# Mutating a nanobody against a Rhizobium response regulator

The target was a response regulator from an unclassified Rhizobium, possibly just one domain of it: MKLRVLIADESEAVRKIAADILGQMGYDCGQCATTLEALARSDAQMPDALIVDSAMTGALDLIRAVRSMRDGRRPLILYSLVKADLRCLMAGKTAGASDFLLKPFDRKVLAAAFSAIPSMEAVA

The starting nanobody, numbered sequentially like the target, was: EVQLQASGGGLVQPGGSLRLSCAASGISLSSALTSWYRQAPGKQREVVATILRSGNTIYQDSVEGRFTISRDMAKNTVYLQMNSLKPEDTAVYFCNAFVYRGTLLEYWGQGTQVTVSS

Predicted structure:
């Protein structure tokens, strides 16, 4: 069973690039253009990982809400930042983010971030 | 058992330098987001520098250009090089490791005192 990833970012280009890279790594990716969509999909079926763009309206509220759900401590939540801003980083950490991505990200950056998730096929 | 051992504090004059060290056991720092925090008397603990798992570094505005966070993977140790020290840098400094292992885990080192005084 493939691990599920939700990608929440307003940029269609960013979502497609991330989904293509993660798909090649074996993940099942869903794309969300809004935090409301990401919240609804997480409530319906908790993902194994969630990428949240920090520039989205309600980005921190999304992270807090997911962490408050049943099984909400389980996902790897990555908070993606355009600028290296310690206040923004700490806000994400306080809201419950697991780790951080600095944009622009590519295959190398995503592979490093997702190395924290154990392979489901290796464990099954 | 995870342990973070912070050291290197002391008394220095304004304009001086110190290097803090935080040796980790029980976890690999390559798996962690590692930060230095400080707490001055009567104030809340605040983050001053963070090094991401990627190696990217991020600093509080008041220390950028003066402080450098780095790590040595072979020694499993994170450092804070503090240059051009000012009296307002006086505080107890703590290292912190923040790790995802199917859930969020956070570890604190003991504090090391830094005093900047004439």
């Amino acid at each position: 069973m493939k691990l599920r990833v939700l990608i929440a970012d307003e940029s269609e280009a960013v979502r497609k690039i991330a989904a293509d890279i993660l798909g090649q790594m074996g993940y099942d990716c869903g794309q969300c253009a809004t935090t409301l969509e990401a919240l609804a999909r997480s409530d319906a079926q908790m993902p194994d990982a969630l990428i949240v763009d920090s520039a989205m309206t309600g980005a921190l509220d999304l992270i807090r809400a997911v962490r408050s759900m049943r099984d909400g401590r389980r996902p790897l939540i990555l908070y993606s930042l355009v600028k290296a801003d310690l206040r923004c980083l700490m806000a994400g950490k306080t809201a419950g983010a697991s780790d951080f991505l600095l944009k622009p990200f590519d295959r190398k950056v995503l592979a490093a971030a997702f190395s924290a998730i154990p392979s489901m096929e290796a464990v099954a | 058992e995870v342990q973070l051992q912070a050291s290197g504090g002391g008394l220095v004059q304004p304009g001086g330098s110190l290097r803090l060290s935080c040796a980790a056991s029980g976890i690999s720092l390559s798996s962690a987001l590692t930060s230095w925090y400080r707490q001055a008397p009567g104030k809340q603990r605040e983050v001053v520098a963070t090094i991401l798992r990627s190696g990217n570094t991020i600093y509080q505005d008041s220390v950028e250009g003066r402080f450098t966070i780095s790590r040595d993977m072979a020694k499993n140790t994170v450092y804070l090089q503090m240059n051009s020290l000012k009296p307002e840098d006086t505080a107890v400094y703590f290292c912190n490791a923040f790790v995802y292992r199917g859930t969020l885990l956070e570890y604190w080192g003991q504090g090391t005192q830094v005093t900047v005084s004439s």

Nobody measured binding here; every structure and outcome was a computed prediction.

1. The first variant carried N56E in CDR2 and Y100R in CDR3, which made it a better predicted binder than the starting template. Position 56 rested against target L102 before and after. Y100 had hydrogen-bonded to the backbone of target R74 and L76, whereas arginine bonded to that of R74 and A116 and packed less widely. These contacts didn't explain the gain, but both mutations went into the new template.

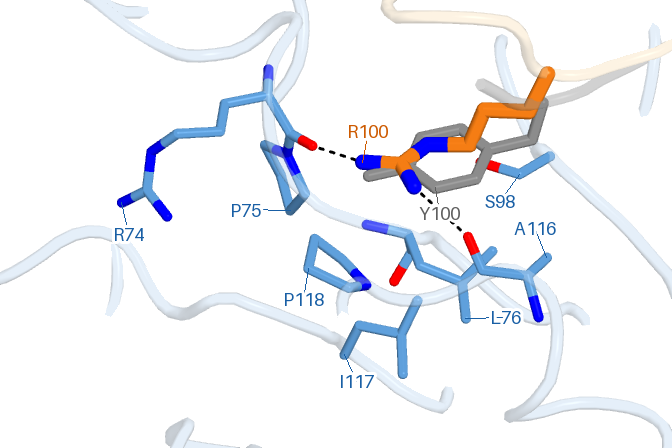
Y100R near target R74, L76 and A116, with the old side chain gray, the new one orange and target residues blue. Throughout, dashed lines are the polar contacts of just the one model drawn; a bond that most other predictions lack is treated as absent in the text.

2. With S35G, F98I and T103I, the nanobody was predicted to bind far more loosely. In CDR3, F98 had lain against target K93 and S98, while S35 and T103 only grazed target M90 and R73, respectively. The variant couldn't be placed reliably, so the cause stayed open and the template stood.

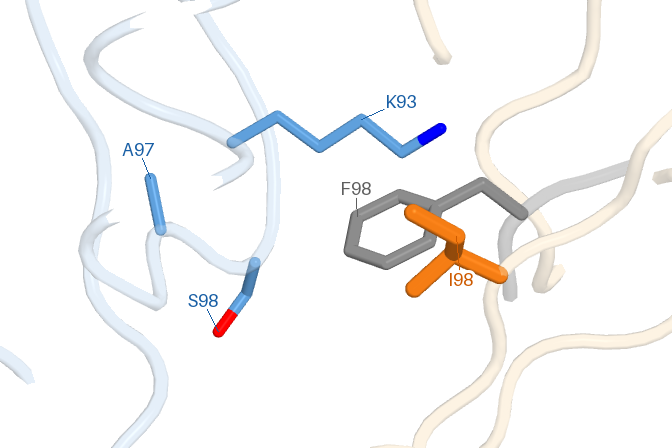
F98I beside target K93, A97 and S98.

3. What I58R and F98W did to modelled binding was weaken it greatly. I58, in CDR2, had covered target A84, D85, L86 and L102, a mostly nonpolar patch. A charge may have suited it poorly, or tryptophan may have crowded target K93, but no dependable complex emerged to tell us. Neither mutation was kept.

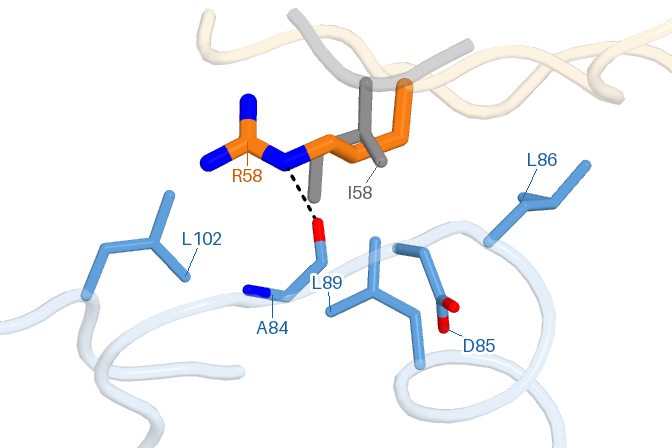
I58R among target A84, D85, L86 and L102.

4. The predicted interaction between the target and the I58P, Y59F and R100N variant suffered, and the template stayed. Proline kept target A84 and L86 and reached L89, but let go of D85 and L102. Position 59 hardly met the target either way. The short N100 lost arginine's hydrogen bonds to the target backbone, plausibly a cost that new packing by binder L52 and L104 couldn't repay.

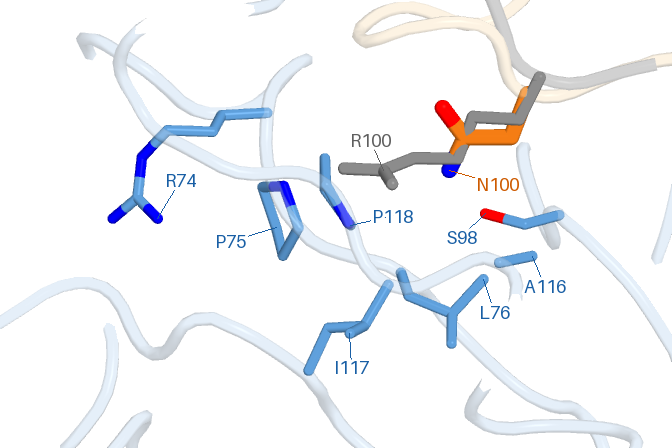
R100N near target R74, L76 and A116.

5. The computed verdict on L52Y and R53T, both in CDR2, was sharply reduced binding, and they were dropped. L52 had touched target L102. R53 had formed a salt bridge with target D99 and hydrogen bonds to the helix bearing A112, A113 and S115. Threonine lacks the charge and reach for that, though without a trustworthy pose, the bulky tyrosine was also a suspect.

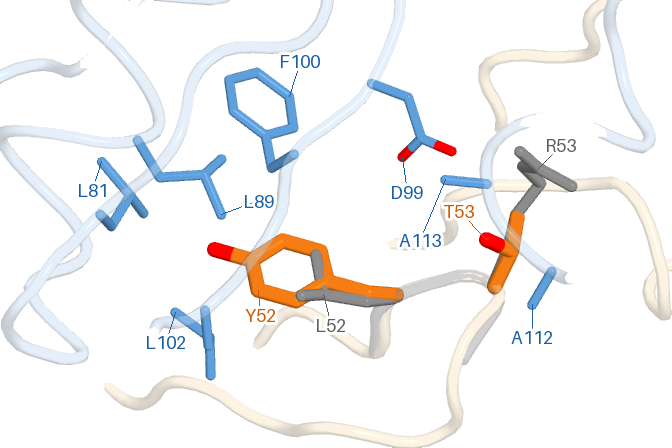
L52Y and R53T laid onto the earlier design's pose, near target D99, L102, A112 and A113.

6. In terms of predicted binding, L33M and L52G made the nanobody far superior to the template, which it replaced. In CDR1, L33 had contacted only target F100; the longer, flexible methionine also reached L89, K93 and D99. Glycine gave up target L102, but its neighbour R53 gained a backbone hydrogen bond to target D99 and packing against L76 and A113, while losing its bond to S115. Perhaps removing a side chain let CDR2 settle closer, although the two mutations weren't tested apart.

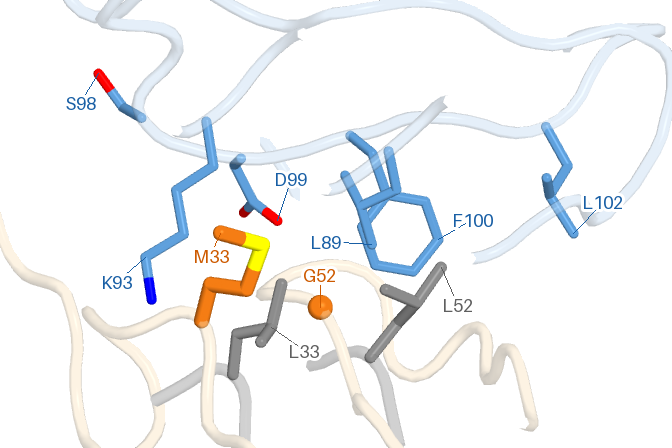
L33M and L52G with target L89, K93, D99, F100 and L102.

7. Once R53F, V99L and G102E were introduced, the nanobody was expected to bind much more loosely, so the template held. F53 kept the backbone bond to target D99 and leaned on the nearby helix, but couldn't form the salt bridge. Binder R100 took over that pairing and lost its bond to target R74, possibly a poor trade. E102 lay against target R74, and position 99 of the binder still made no lasting contact.

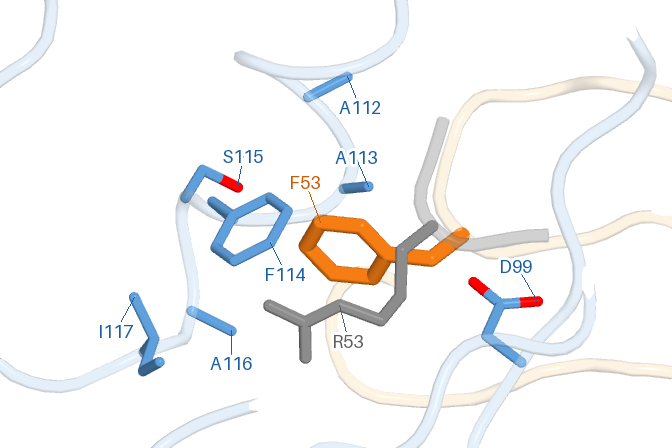
R53F beside target D99, A112, A113, S115 and A116.

8. What G52L and F98L did to predicted binding was weaken it severely, and the pair was discarded. The restored leucine at 52 met target F100, but binder M33, T50 and R53 lost their packing on target D99, L89 and L76, respectively. That fitted the idea that glycine had made room for its neighbours. However, L98 also lost target S98 while keeping K93, so either mutation could have contributed.

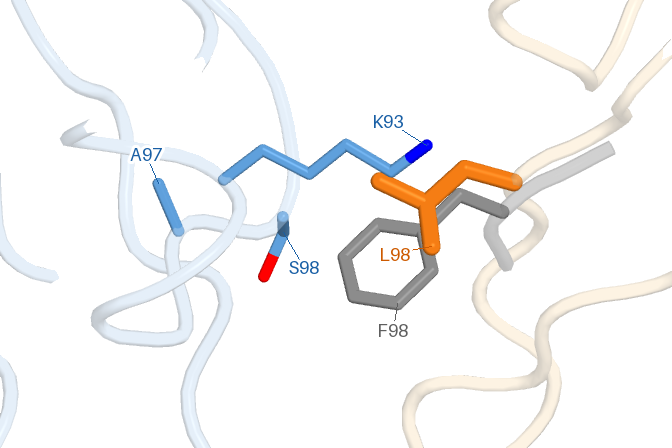
F98L next to target K93, A97 and S98.

9. With L104G and E106P in CDR3, the modelled interaction suffered badly, leaving the template unchanged. L104 had packed against target R67, G96 and S98, and E106 had paired its negative charge with target K93. Neither replacement held on to the target, so the variant probably paid for shedding a nonpolar contact and a salt bridge together.

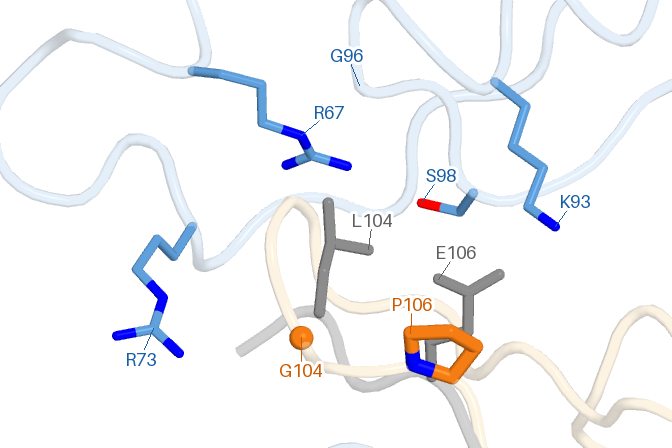
L104G and E106P near target R67, K93, G96 and S98.

10. The verdict on S31F and R100L was greatly reduced predicted binding, and neither was retained. S31 had skimmed target A116, and phenylalanine found no steady partner. Leucine's side chain couldn't replace arginine's hydrogen bond to the backbone of target R74. The nanobody adopted a different pose, with L100 against target L89, suggesting that an anchor had been lost.

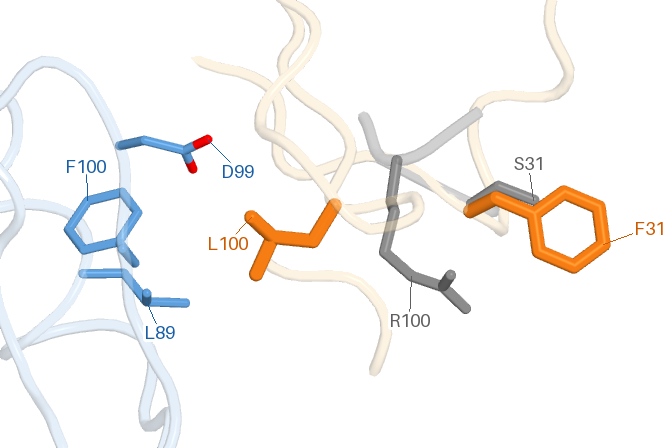
R100L and S31F, with the old binder laid onto the new pose, near target L89, D99 and F100.

11. G52R and R101A made the nanobody far inferior to the template in predicted binding, and were set aside. G52 had sat just within reach of target D99 and F100, and R101 had only brushed target V123. A long arginine may not have fitted at 52, but the complex was too uncertain to show it.

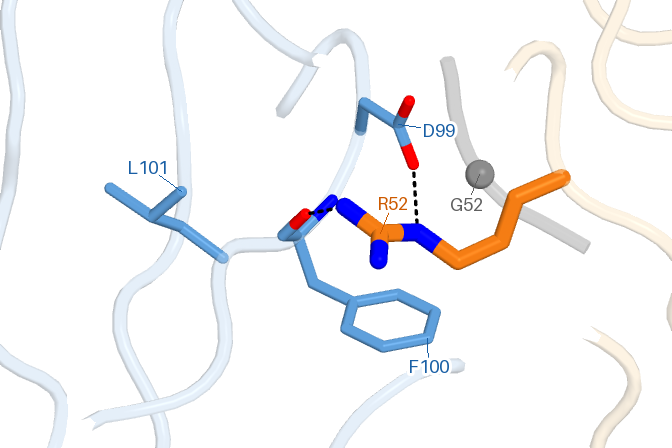
G52R beside target D99, F100 and L101.

12. Given S54Q and G102A, the nanobody was computed to bind far more loosely, and the template remained. S54 had lightly touched target F100, L101 and the helix around A112, while G102 skirted target R73 and R74. No convincing pose emerged, and such faint contacts didn't explain so large a loss.

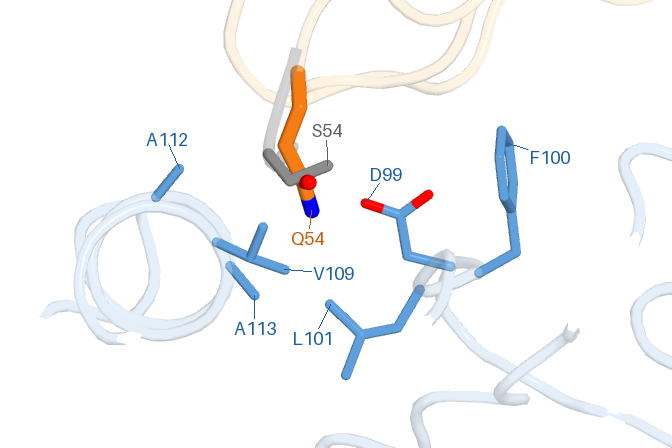
S54Q near target F100, L101, V109, A112 and A113.

13. What S28T, F98L and R100Y did to predicted binding was strengthen it, and this variant became the template. Position 28 had no stable contact, and L98 this time held both target K93 and S98. The returning tyrosine hydrogen-bonded to the backbone of target R74 and L76, and extended the packing to S98, A116 and I117. Meanwhile, R53 exchanged its contacts with target L76 and the A113 backbone for A116, and L104 left target G96. Tyrosine's broad fit was a plausible contributor, but the reverse mutation had also been part of an improvement, so it couldn't take sole credit.

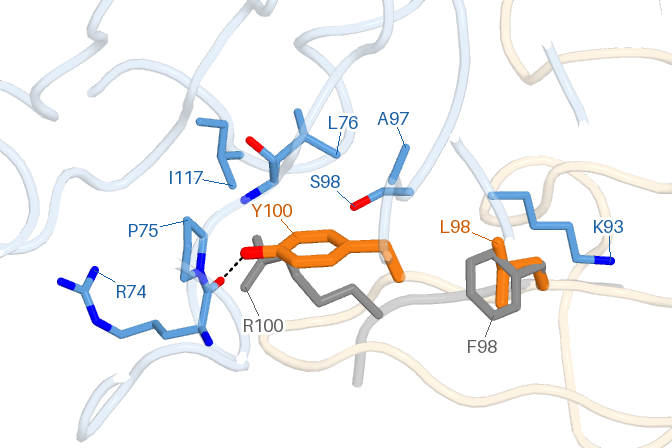
R100Y and F98L with target R74, L76, K93, S98 and I117.

14. The computed interaction between the target and the M33Y and R53W variant suffered heavily, so both mutations were left behind. M33 had nestled among target L89, K93, D99 and F100, while R53 had engaged target D99 and A116. Large, rigid rings may have been hard to accommodate where flexible chains had been, though no reliable structure confirmed that.

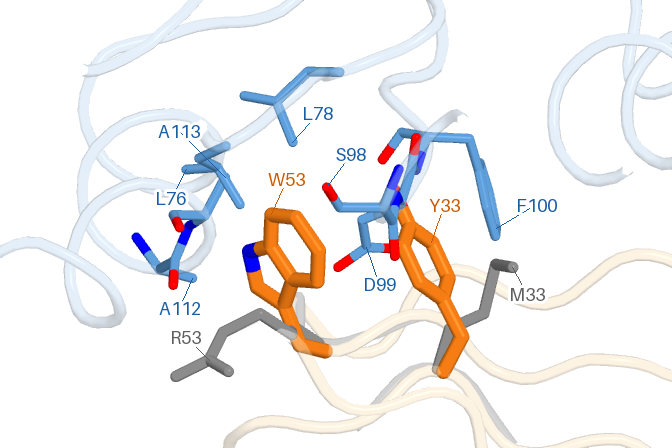
R53W and M33Y laid onto the earlier design's pose, near target L76, D99, F100 and A113.

15. The predicted verdict on Y100F and T103G was essentially unchanged binding, and the template was kept. Without the hydroxyl, binder F100 lost the hydrogen bonds to target R74 and L76 but retained most of the packing. Position 103 still only grazed target R73. The ring therefore seemed to matter more than its hydroxyl, unless glycine had offset a loss.

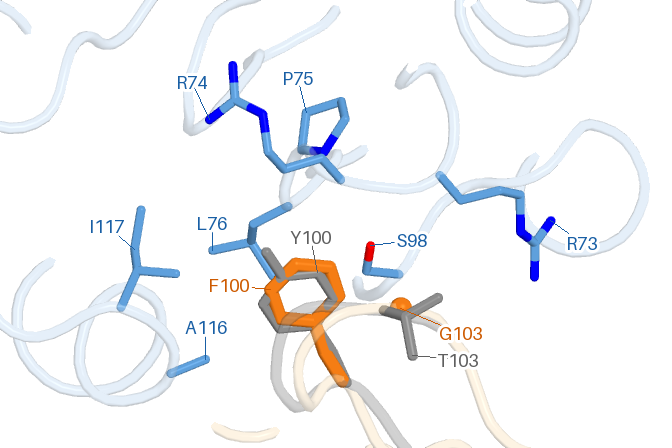
Y100F and T103G near target R73, R74, P75, L76 and I117.

The best design was variant 13, predicted to bind far better than the start. It carried S28T, L33M, L52G, N56E and F98L, with position 100 back at tyrosine.

Its sequence was: EVQLQASGGGLVQPGGSLRLSCAASGITLSSAMTSWYRQAPGKQREVVATIGRSGETIYQDSVEGRFTISRDMAKNTVYLQMNSLKPEDTAVYFCNALVYRGTLLEYWGQGTQVTVSS

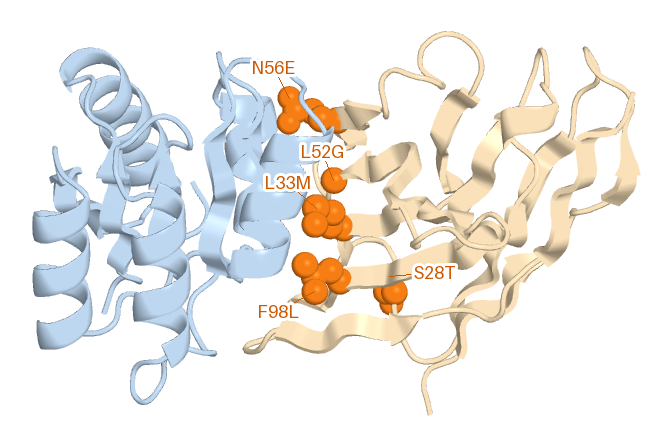
The whole final complex, with the target pale blue, the binder pale orange and side chains that differ from the start as orange spheres.

So what did this target want from a binder? The predictions favored a flexible, nonpolar methionine at 33, against target L89 and F100, together with glycine at 52. They favored keeping arginine at 53 beside target D99, and isoleucine at 58 on the patch around target L86, with E56 bonding to the backbone of target L102. At 100, an aromatic ring suited target R74, P75 and L76, though arginine also served. Target K93 was held by hydrogen bonds from binder Y37 and N96 and a salt bridge from E106, with leucine or phenylalanine at 98 alongside and binder L104 against target S98.

The predictions disfavored variants that put bulk back at 52, replaced R53 or I58, placed asparagine or leucine at 100, or removed L104 and E106. Because mutations always came in groups, these warnings applied most firmly to the combinations tried.